The target is the uncharacterized protein ycf19 from Guillardia theta: MSNSFTLLFSSFIGFLQIYLILLLIRVSLTWFPNVNWYGQPFYSLSRITDPYLKMFRGIVPPLIGIDISPILGFILLQCIMQIVSNIGLSS

The starting design is a 76-residue minibinder: QNNHHEEKEVARATLRVIRAATRIKISILNVVLSGHKRMAAGGDKRARIAIHFHKLLLRIEKIELAITLRQLRALQ

The two are predicted to dock like this:
Amino acid sequence: MSNSFTLLFSSFIGFLQIYLILLLIRVSLTWFPNVNWYGQPFYSLSRITDPYLKMFRGIVPPLIGIDISPILGFILLQCIMQIVSNIGLSS
Amino acid sequence: QNNHHEEKEVARATLRVIRAATRIKISILNVVLSGHKRMAAGGDKRARIAIHFHKLLLRIEKIELAITLRQLRALQ
């Protein structure tokens, strides 16, 4: 039964890595002007990433008209991923 | 049963996935940083701030890559 947990863990890590790549693209694009968020592929990207990023809205007030909450959301998930990977792989 | 060998192989495969994904994220950050540096040279103040945050993200990803490479080496 331990092999089933190991395989599920590995699959979960793979999924999280894909999500982190999508988040990185989403967060980076918010800093560029003139991105059409209603056109593909940006619309699909926003639909996939917004459920996570919405959790961070309003946590840090915009200091100079810049919202850094998406960056904090990415950093948190990246840190969680590193911690989970180290614990699960240390066995 | 060979559970220890299977766990080691799955761990190695998982770390290889992490390594690949991290290298992709670093490549994305380098491209994005190049874009922000060009905009900052043109006088865009928002891009100057973006450079700092994206450099931070790049450092985080490079640390993850270093950790992953050490863990892969330990599993040889």
């Amino acid at each position: 039964m331990s092999n089933s947990f190991t395989l599920l863990f590995s699959s979960f890590i793979g999924f999280l890595q894909i999500y982190l790549i999508l988040l990185l693209i989403r967060v980076s694009l918010t800093w560029f002007p003139n991105v059409n968020w209603y056109g593909q592929p940006f619309y699909s990207l926003s639909r996939i990433t917004d459920p996570y990023l919405k959790m961070f809205r309003g946590i840090v007030p915009p200091l100079i008209g810049i919202d850094i909450s998406p960056i904090l959301g990415f950093i948190l998930l990246q840190c969680i991923m590193q911690i989970v990977s180290n614990i699960g792989l240390s066995s | 049963q060979n559970n220890h060998h299977e766990e080691k192989e799955v761990a190695r495969a998982t770390l290889r996935v992490i390594r690949a994904a991290t290298r992709i994220k670093i490549s994305i950050l380098n491209v994005v940083l190049s874009g922000h540096k060009r905009m900052a040279a043109g006088g865009d103040k928002r891009a100057r701030i973006a450079i700092h945050f994206h450099k931070l993200l790049l450092r985080i990803e490079k640390i993850e890559l270093a950790i992953t490479l050490r863990q892969l080496r330990a599993l040889q």

The site is mostly helical and hydrophobic, with an aromatic patch at target Trp31 and Phe32 and a polar cluster at target Gln17, Gln78 and Gln82. Binder helix 1 runs along the target from Asn3 to Pro33, while helix 2 returns from target Trp31 past Ile75 to Asn86. All structures and binding effects here are computed, not measured. Each variant is built on the incumbent, the best design so far, and substitutions always refer to the binder.

Phe53Leu, in helix 2, is predicted to leave affinity about as it is. Leucine keeps the phenylalanine's contacts with target Trp31 and Ile71 but gives up Ile68, so the ring seems dispensable. The starting design remains the incumbent.

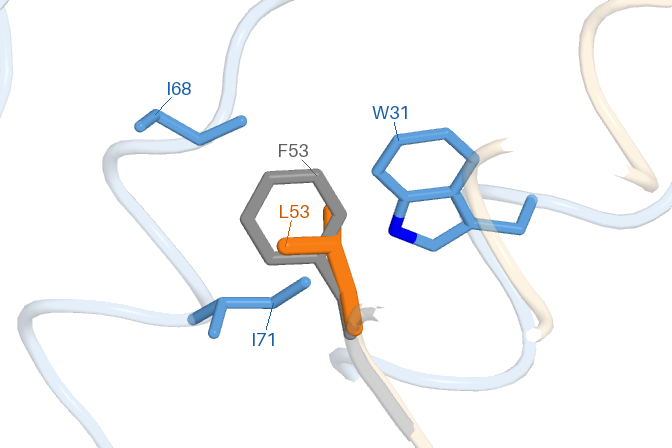
Phe53Leu, with the old side chain gray, the new one orange, and target Trp31, Ile68 and Ile71 blue. These views use one predicted model apiece and draw its polar contacts as dashes; the text follows the consensus of the predictions, so the two can differ.

According to the model, His36Trp/Arg46Met/Phe53Tyr decreases binding. Trp36 lies against target Trp31 and Phe32 as the histidine did, and Tyr53 trades target Ile68 for Val27 and Ile66. Met46 stays on target Trp31 but cannot make arginine's hydrogen bond to the Thr30 backbone. That loss or the added aromatic bulk could be responsible, and the variant is dropped.

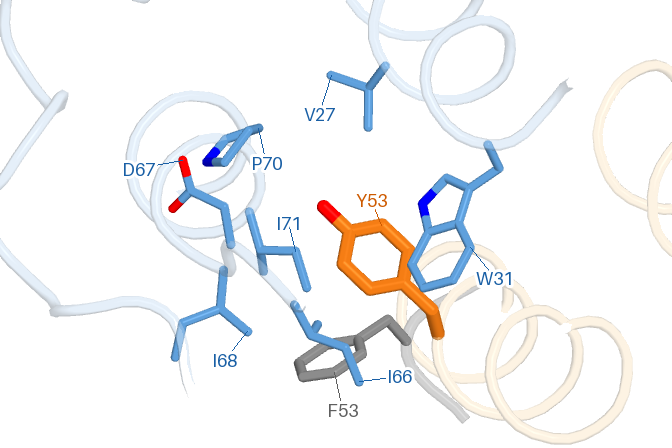
Phe53Tyr among target Val27, Trp31, Ile66, Ile68 and Ile71.

Incorporating Val10Glu/Val32Thr/Glu64Gln is expected to reduce affinity. Glu10 still meets target Thr6, but the more polar Thr32 loses target Phe32. Gln64 exchanges hydrogen bonds to target Gln17 and Gln78 for one to Gln82. The cost cannot be assigned to any one substitution, and none is kept.

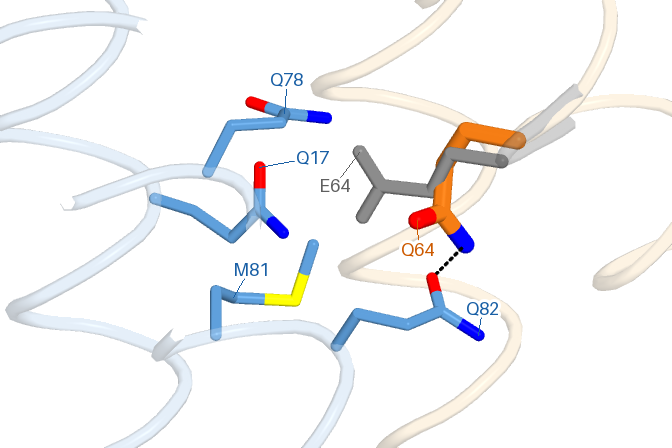
Glu64Gln beside target Gln17, Gln78, Met81 and Gln82.

In this model, Gln71Arg appears to leave the binder no better or worse at binding. Near the end of helix 2, glutamine hydrogen-bonds to target Asn86; the longer arginine instead bonds to the side chain and backbone of target Ser85 and touches Leu89. It looks like an even trade, and the incumbent stands.

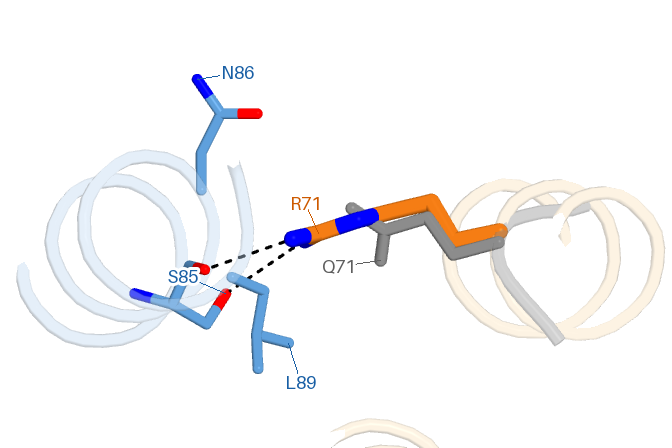
Gln71Arg with target Ser85, Asn86 and Leu89.

Ala11Trp/His36Lys/Glu61Asn greatly weakens predicted affinity. Where alanine only grazes target Leu89, Trp11 spreads over target Phe9, Ser10, Ile13, Gly88 and Leu89. Lys36 adds a hydrogen bond to the target Trp31 backbone, and Asn61 one to target Gln78. Yet binder Glu6, Val10 and Thr14 all lose contacts, so the bulky indole may be displacing the start of helix 1. The set is discarded.

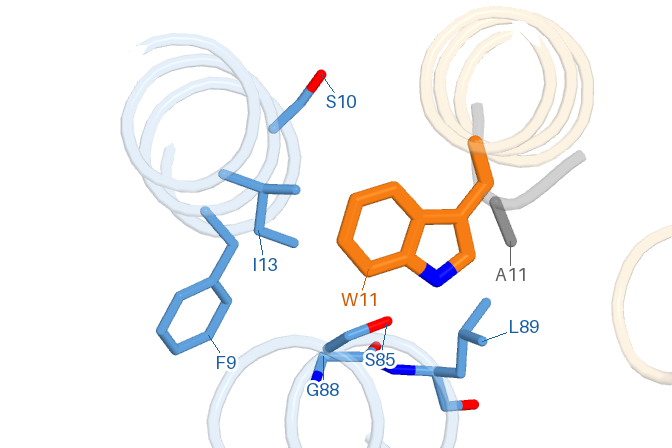
Ala11Trp amid target Phe9, Ser10, Ile13, Gly88 and Leu89.

The model has Ile24Val/Ile28Met/Ile60Pro decreasing binding. The shorter Val24 hardly reaches target Ile21, while Met28 preserves the contacts with target Leu24 and Ile25. Pro60 loses target Ile75, though its backbone bonds to Gln82. Thinner hydrophobic packing and a proline within helix 2 are both plausible causes, and the isoleucines stay.

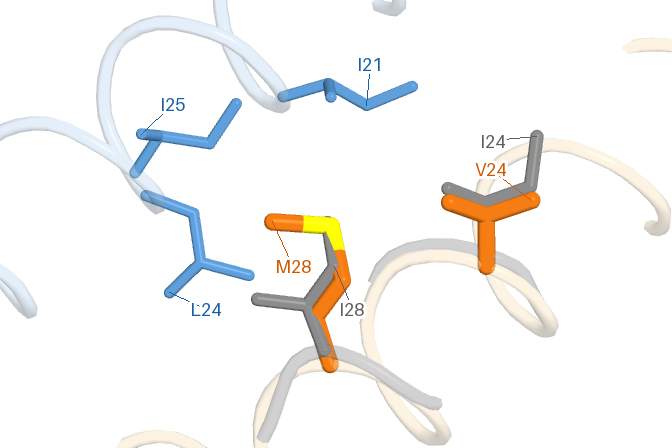
Ile28Met and Ile24Val opposite target Ile21, Leu24 and Ile25.

Introducing Arg16Lys/Arg46Lys is not expected to alter affinity appreciably. Position 16 has no lasting contact with the target as either residue. Lys46 gives up the bond to the target Thr30 backbone but rests against Trp31 and Ile66, which suggests that bond is not essential. The starting design is retained.

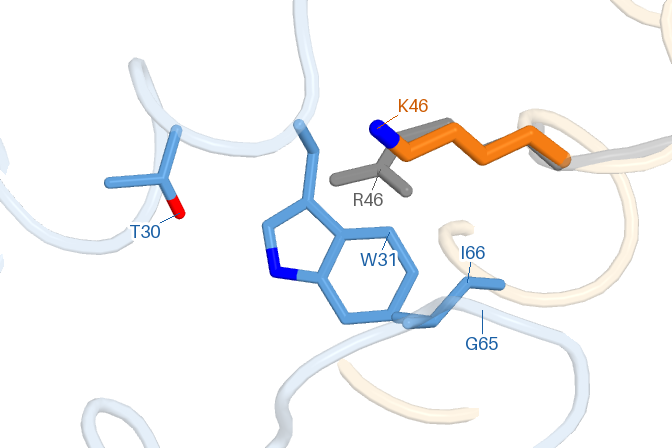
Arg46Lys near target Thr30, Trp31, Gly65 and Ile66.

As modelled, Val10Ile/Gly35Glu/Phe53Leu leaves the binder slightly better at binding. The larger Ile10 reaches target Leu7 as well as Thr6, and Glu35 lays a side chain against target Phe32, which glycine scarcely meets. Leu53 again keeps target Trp31 and Ile71. Replacing glycine may also steady helix 1, although that substitution is not tested alone. This variant becomes the incumbent.

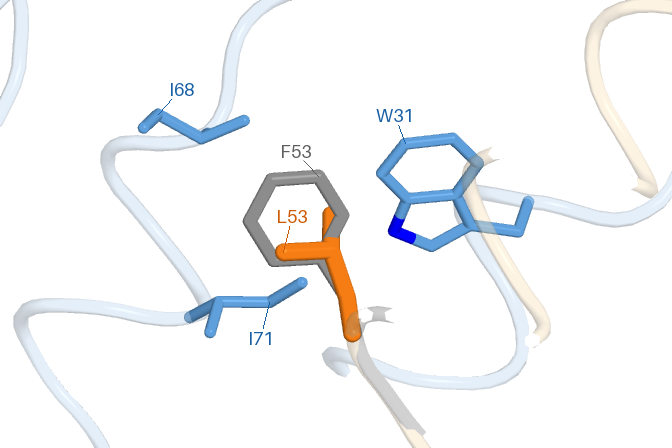
Phe53Leu alongside target Trp31, Ile68 and Ile71.

Glu64Gln by itself leaves predicted affinity essentially unchanged. The glutamate hydrogen-bonds to target Gln17, Gln78 and Gln82, whereas the neutral amide retains only Gln82. That network apparently contributes less than its appearance suggests. The incumbent keeps Glu64.

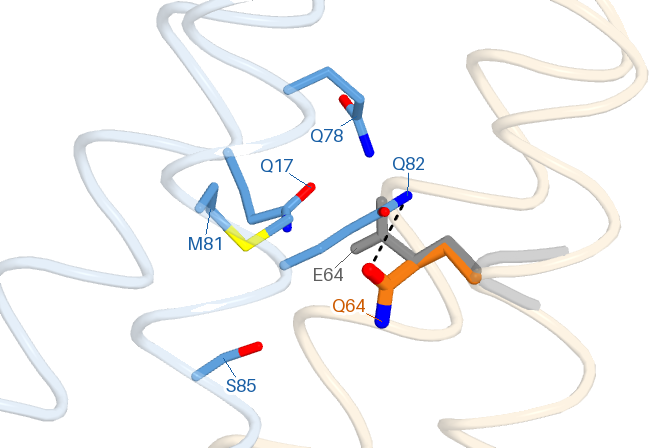
Glu64Gln facing target Gln17, Gln78 and Gln82.

According to the calculation, His54Asp decreases binding. In helix 2, the histidine hydrogen-bonds to target Ser28 and leans on Trp31, while aspartate holds on to neither. A ring offering both a polar nitrogen and a flat surface probably suits this spot better than a short, charged carboxylate. His54 stays.

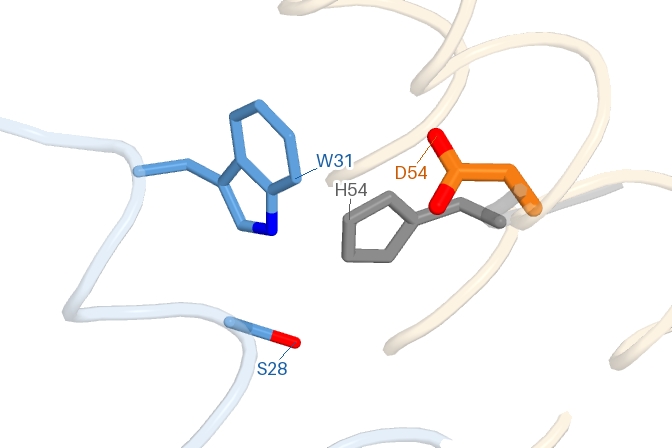
His54Asp next to target Ser28 and Trp31.

Incorporating the reversion Ile10Val is predicted to make little difference to affinity. Valine keeps target Thr6 and loses Leu7, so the Leu7 contact alone is unlikely to explain the earlier gain. The incumbent continues with Ile10.

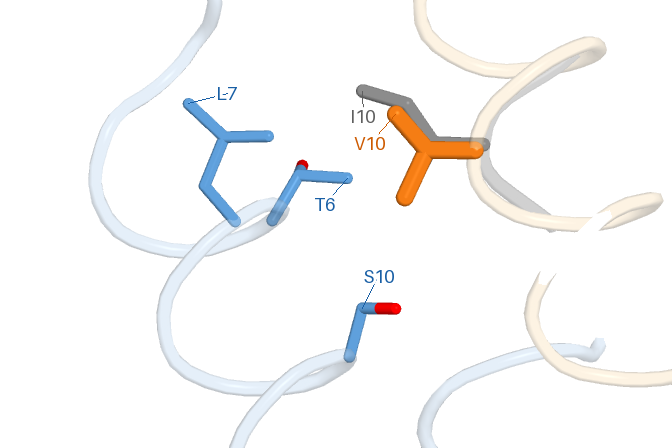
Ile10Val with target Thr6, Leu7 and Ser10.

In the model, Arg46Lys/Gln71Arg binds about as well as the incumbent. Arg46 only brushes the target in this background, and lysine settles against target Ile66. Arg71 keeps glutamine's hydrogen bond to target Asn86 and adds Ser85. The extra contacts bring no clear benefit, and neither substitution is adopted.

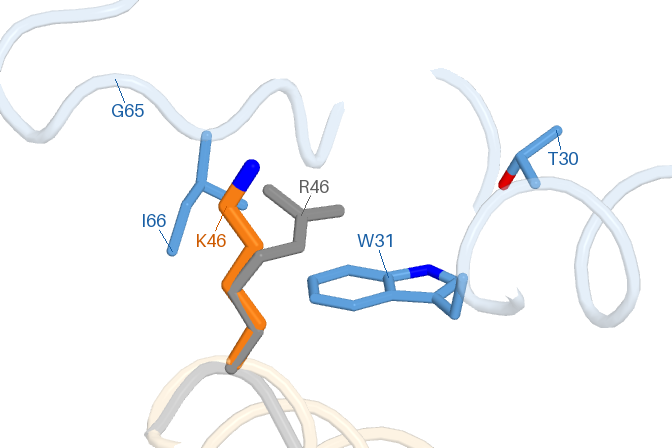
Arg46Lys beside target Thr30, Trp31, Gly65 and Ile66.

Ile10Val/Ile60Met leaves computed affinity much where it is. Val10 again loses target Leu7, while the flexible Met60 maintains the packing on target Ile75 and extends to Gln78. Position 60 thus seems to tolerate another hydrophobic side chain. The incumbent is unchanged.

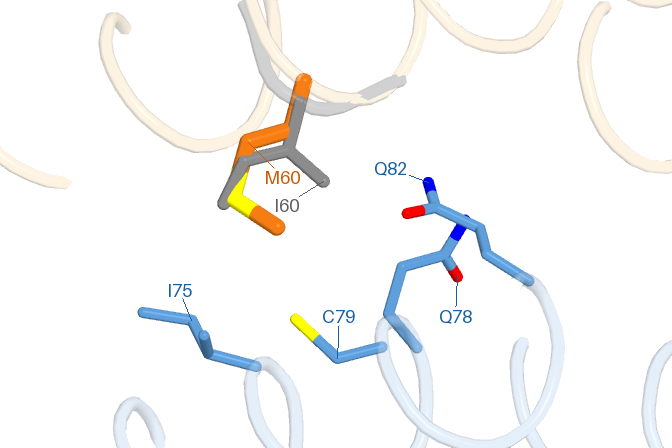
Ile60Met near target Ile75, Gln78, Cys79 and Gln82.

According to the model, Thr14Ser/Leu29Trp/Glu61Gln sharply decreases binding. Ser14 preserves the hydrogen bond to target Ser10 but, lacking threonine's methyl, no longer packs against Ser10 or Ile13. Trp29 contacts only target Leu24, as leucine did, and Gln61 gains a bond to target Gln78. Nearby, binder Val32 loses target Phe32. Lost packing at 14 and crowding at 29 are both candidates, and the variant is set aside.

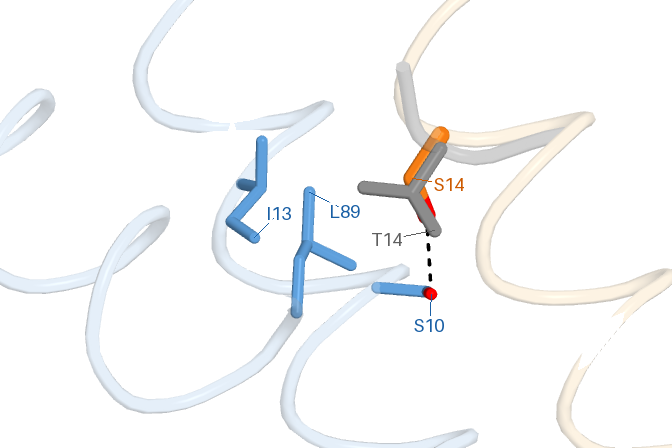
Thr14Ser among target Ser10, Ile13 and Leu89.

Introducing Glu7Asn is expected to boost affinity slightly. Near the start of helix 1, a hydrogen bond to target Ser2 gives way to packing against target Thr6. A shorter, neutral side chain may sit more comfortably here, though the contacts alone do not explain the gain. Asn7 joins the incumbent.

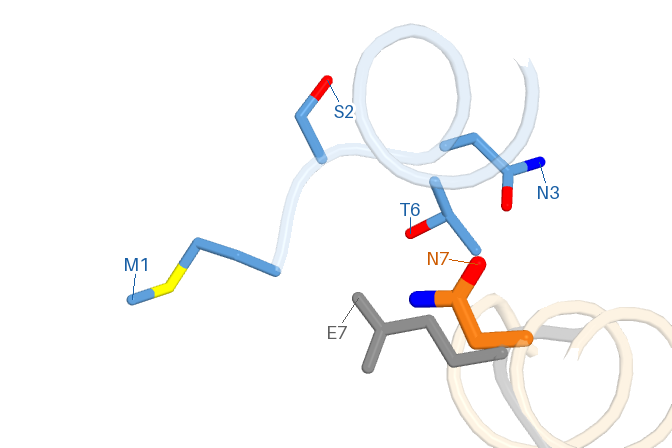
Glu7Asn by target Met1, Ser2, Asn3 and Thr6.

In this model, Val17Gly/Gln71Arg appears to leave the binder better at binding. Val17 just skims target Gly14, and glycine makes no persistent contact. Arg71 retains the bond to target Asn86 and adds both the side chain and backbone of Ser85. Elsewhere, binder Ala11 gains target Leu89, and binder Glu61 bonds to target Gln78. Since earlier variants with Arg71 show no gain, removing the valine may let the helices settle, or the changed background may matter. Both substitutions are carried forward.

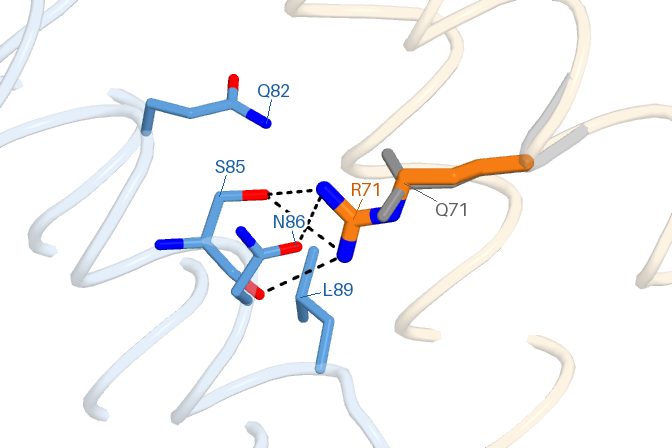
Gln71Arg facing target Gln82, Ser85, Asn86 and Leu89.

Arg71Ser weakens predicted affinity. Serine is presumably too short to reach target Ser85 and Asn86, and the new contacts of binder Ala11 and Glu61 disappear too. This supports a contribution from arginine relative to serine, without separating the two preceding substitutions. Arg71 is kept.

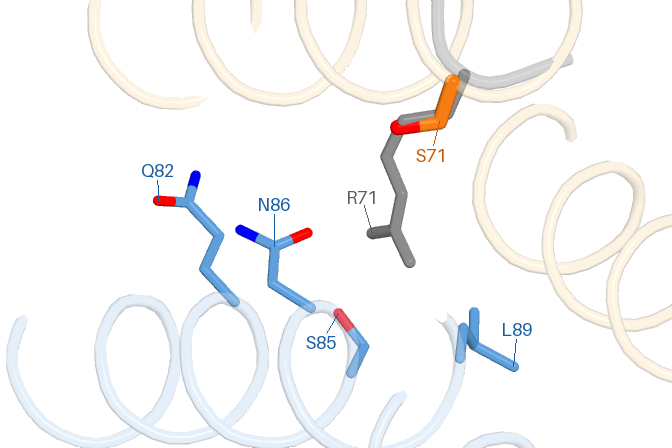
Arg71Ser with target Gln82, Ser85, Asn86 and Leu89.

The best design overall carries Glu7Asn/Val10Ile/Val17Gly/Gly35Glu/Phe53Leu/Gln71Arg. It has a confidently modelled interface and is predicted to bind far better than the start. Its sequence is: QNNHHENKEIARATLRGIRAATRIKISILNVVLSEHKRMAAGGDKRARIAIHLHKLLLRIEKIELAITLRRLRALQ

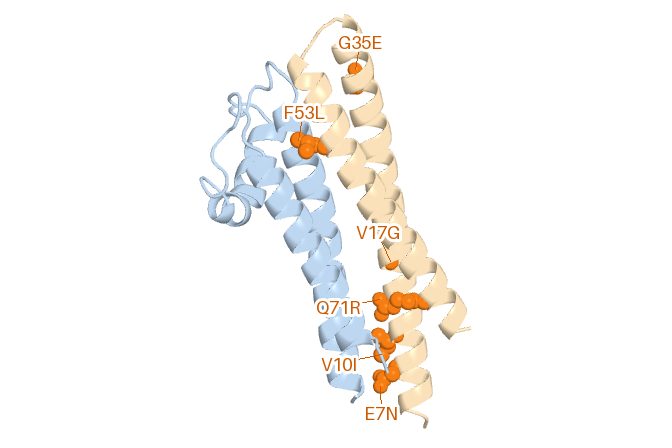
The final complex, with the target pale blue, the binder pale orange and the side chains that differ from the start as orange spheres.

The predictions favor a binder with a long hydrophobic face and a few well-placed polar groups. On helix 1, Thr14 and Ile18 cover target Ile13; Ile24, Ile28 and Leu29 line target Ile21, Leu24 and Ile25; and Lys25 bonds to target Gln17 and Gln78. Binder Val32, Glu35, His36 and Met39 gather around target Phe32. A neutral Asn7 is slightly preferred, and Gly17 is favored in combination with Arg71.

On helix 2, the best-supported choices are histidine at 54, for target Ser28 and Trp31, and a long hydrogen-bond donor at 71, for target Ser85 and Asn86. Hydrophobic residues at 53, 57 and 60 cover target Ile71, Phe74 and Ile75. Binder positions 10, 46, 53, 60 and 64 tolerate conservative exchanges.

The predictions argue against short polar replacements at binder positions 54 and 71. Less certainly, because these come in combinations, they disfavor tryptophan at 11, 29 or 36, proline at 60, and smaller or more polar residues at 14, 24 and 32.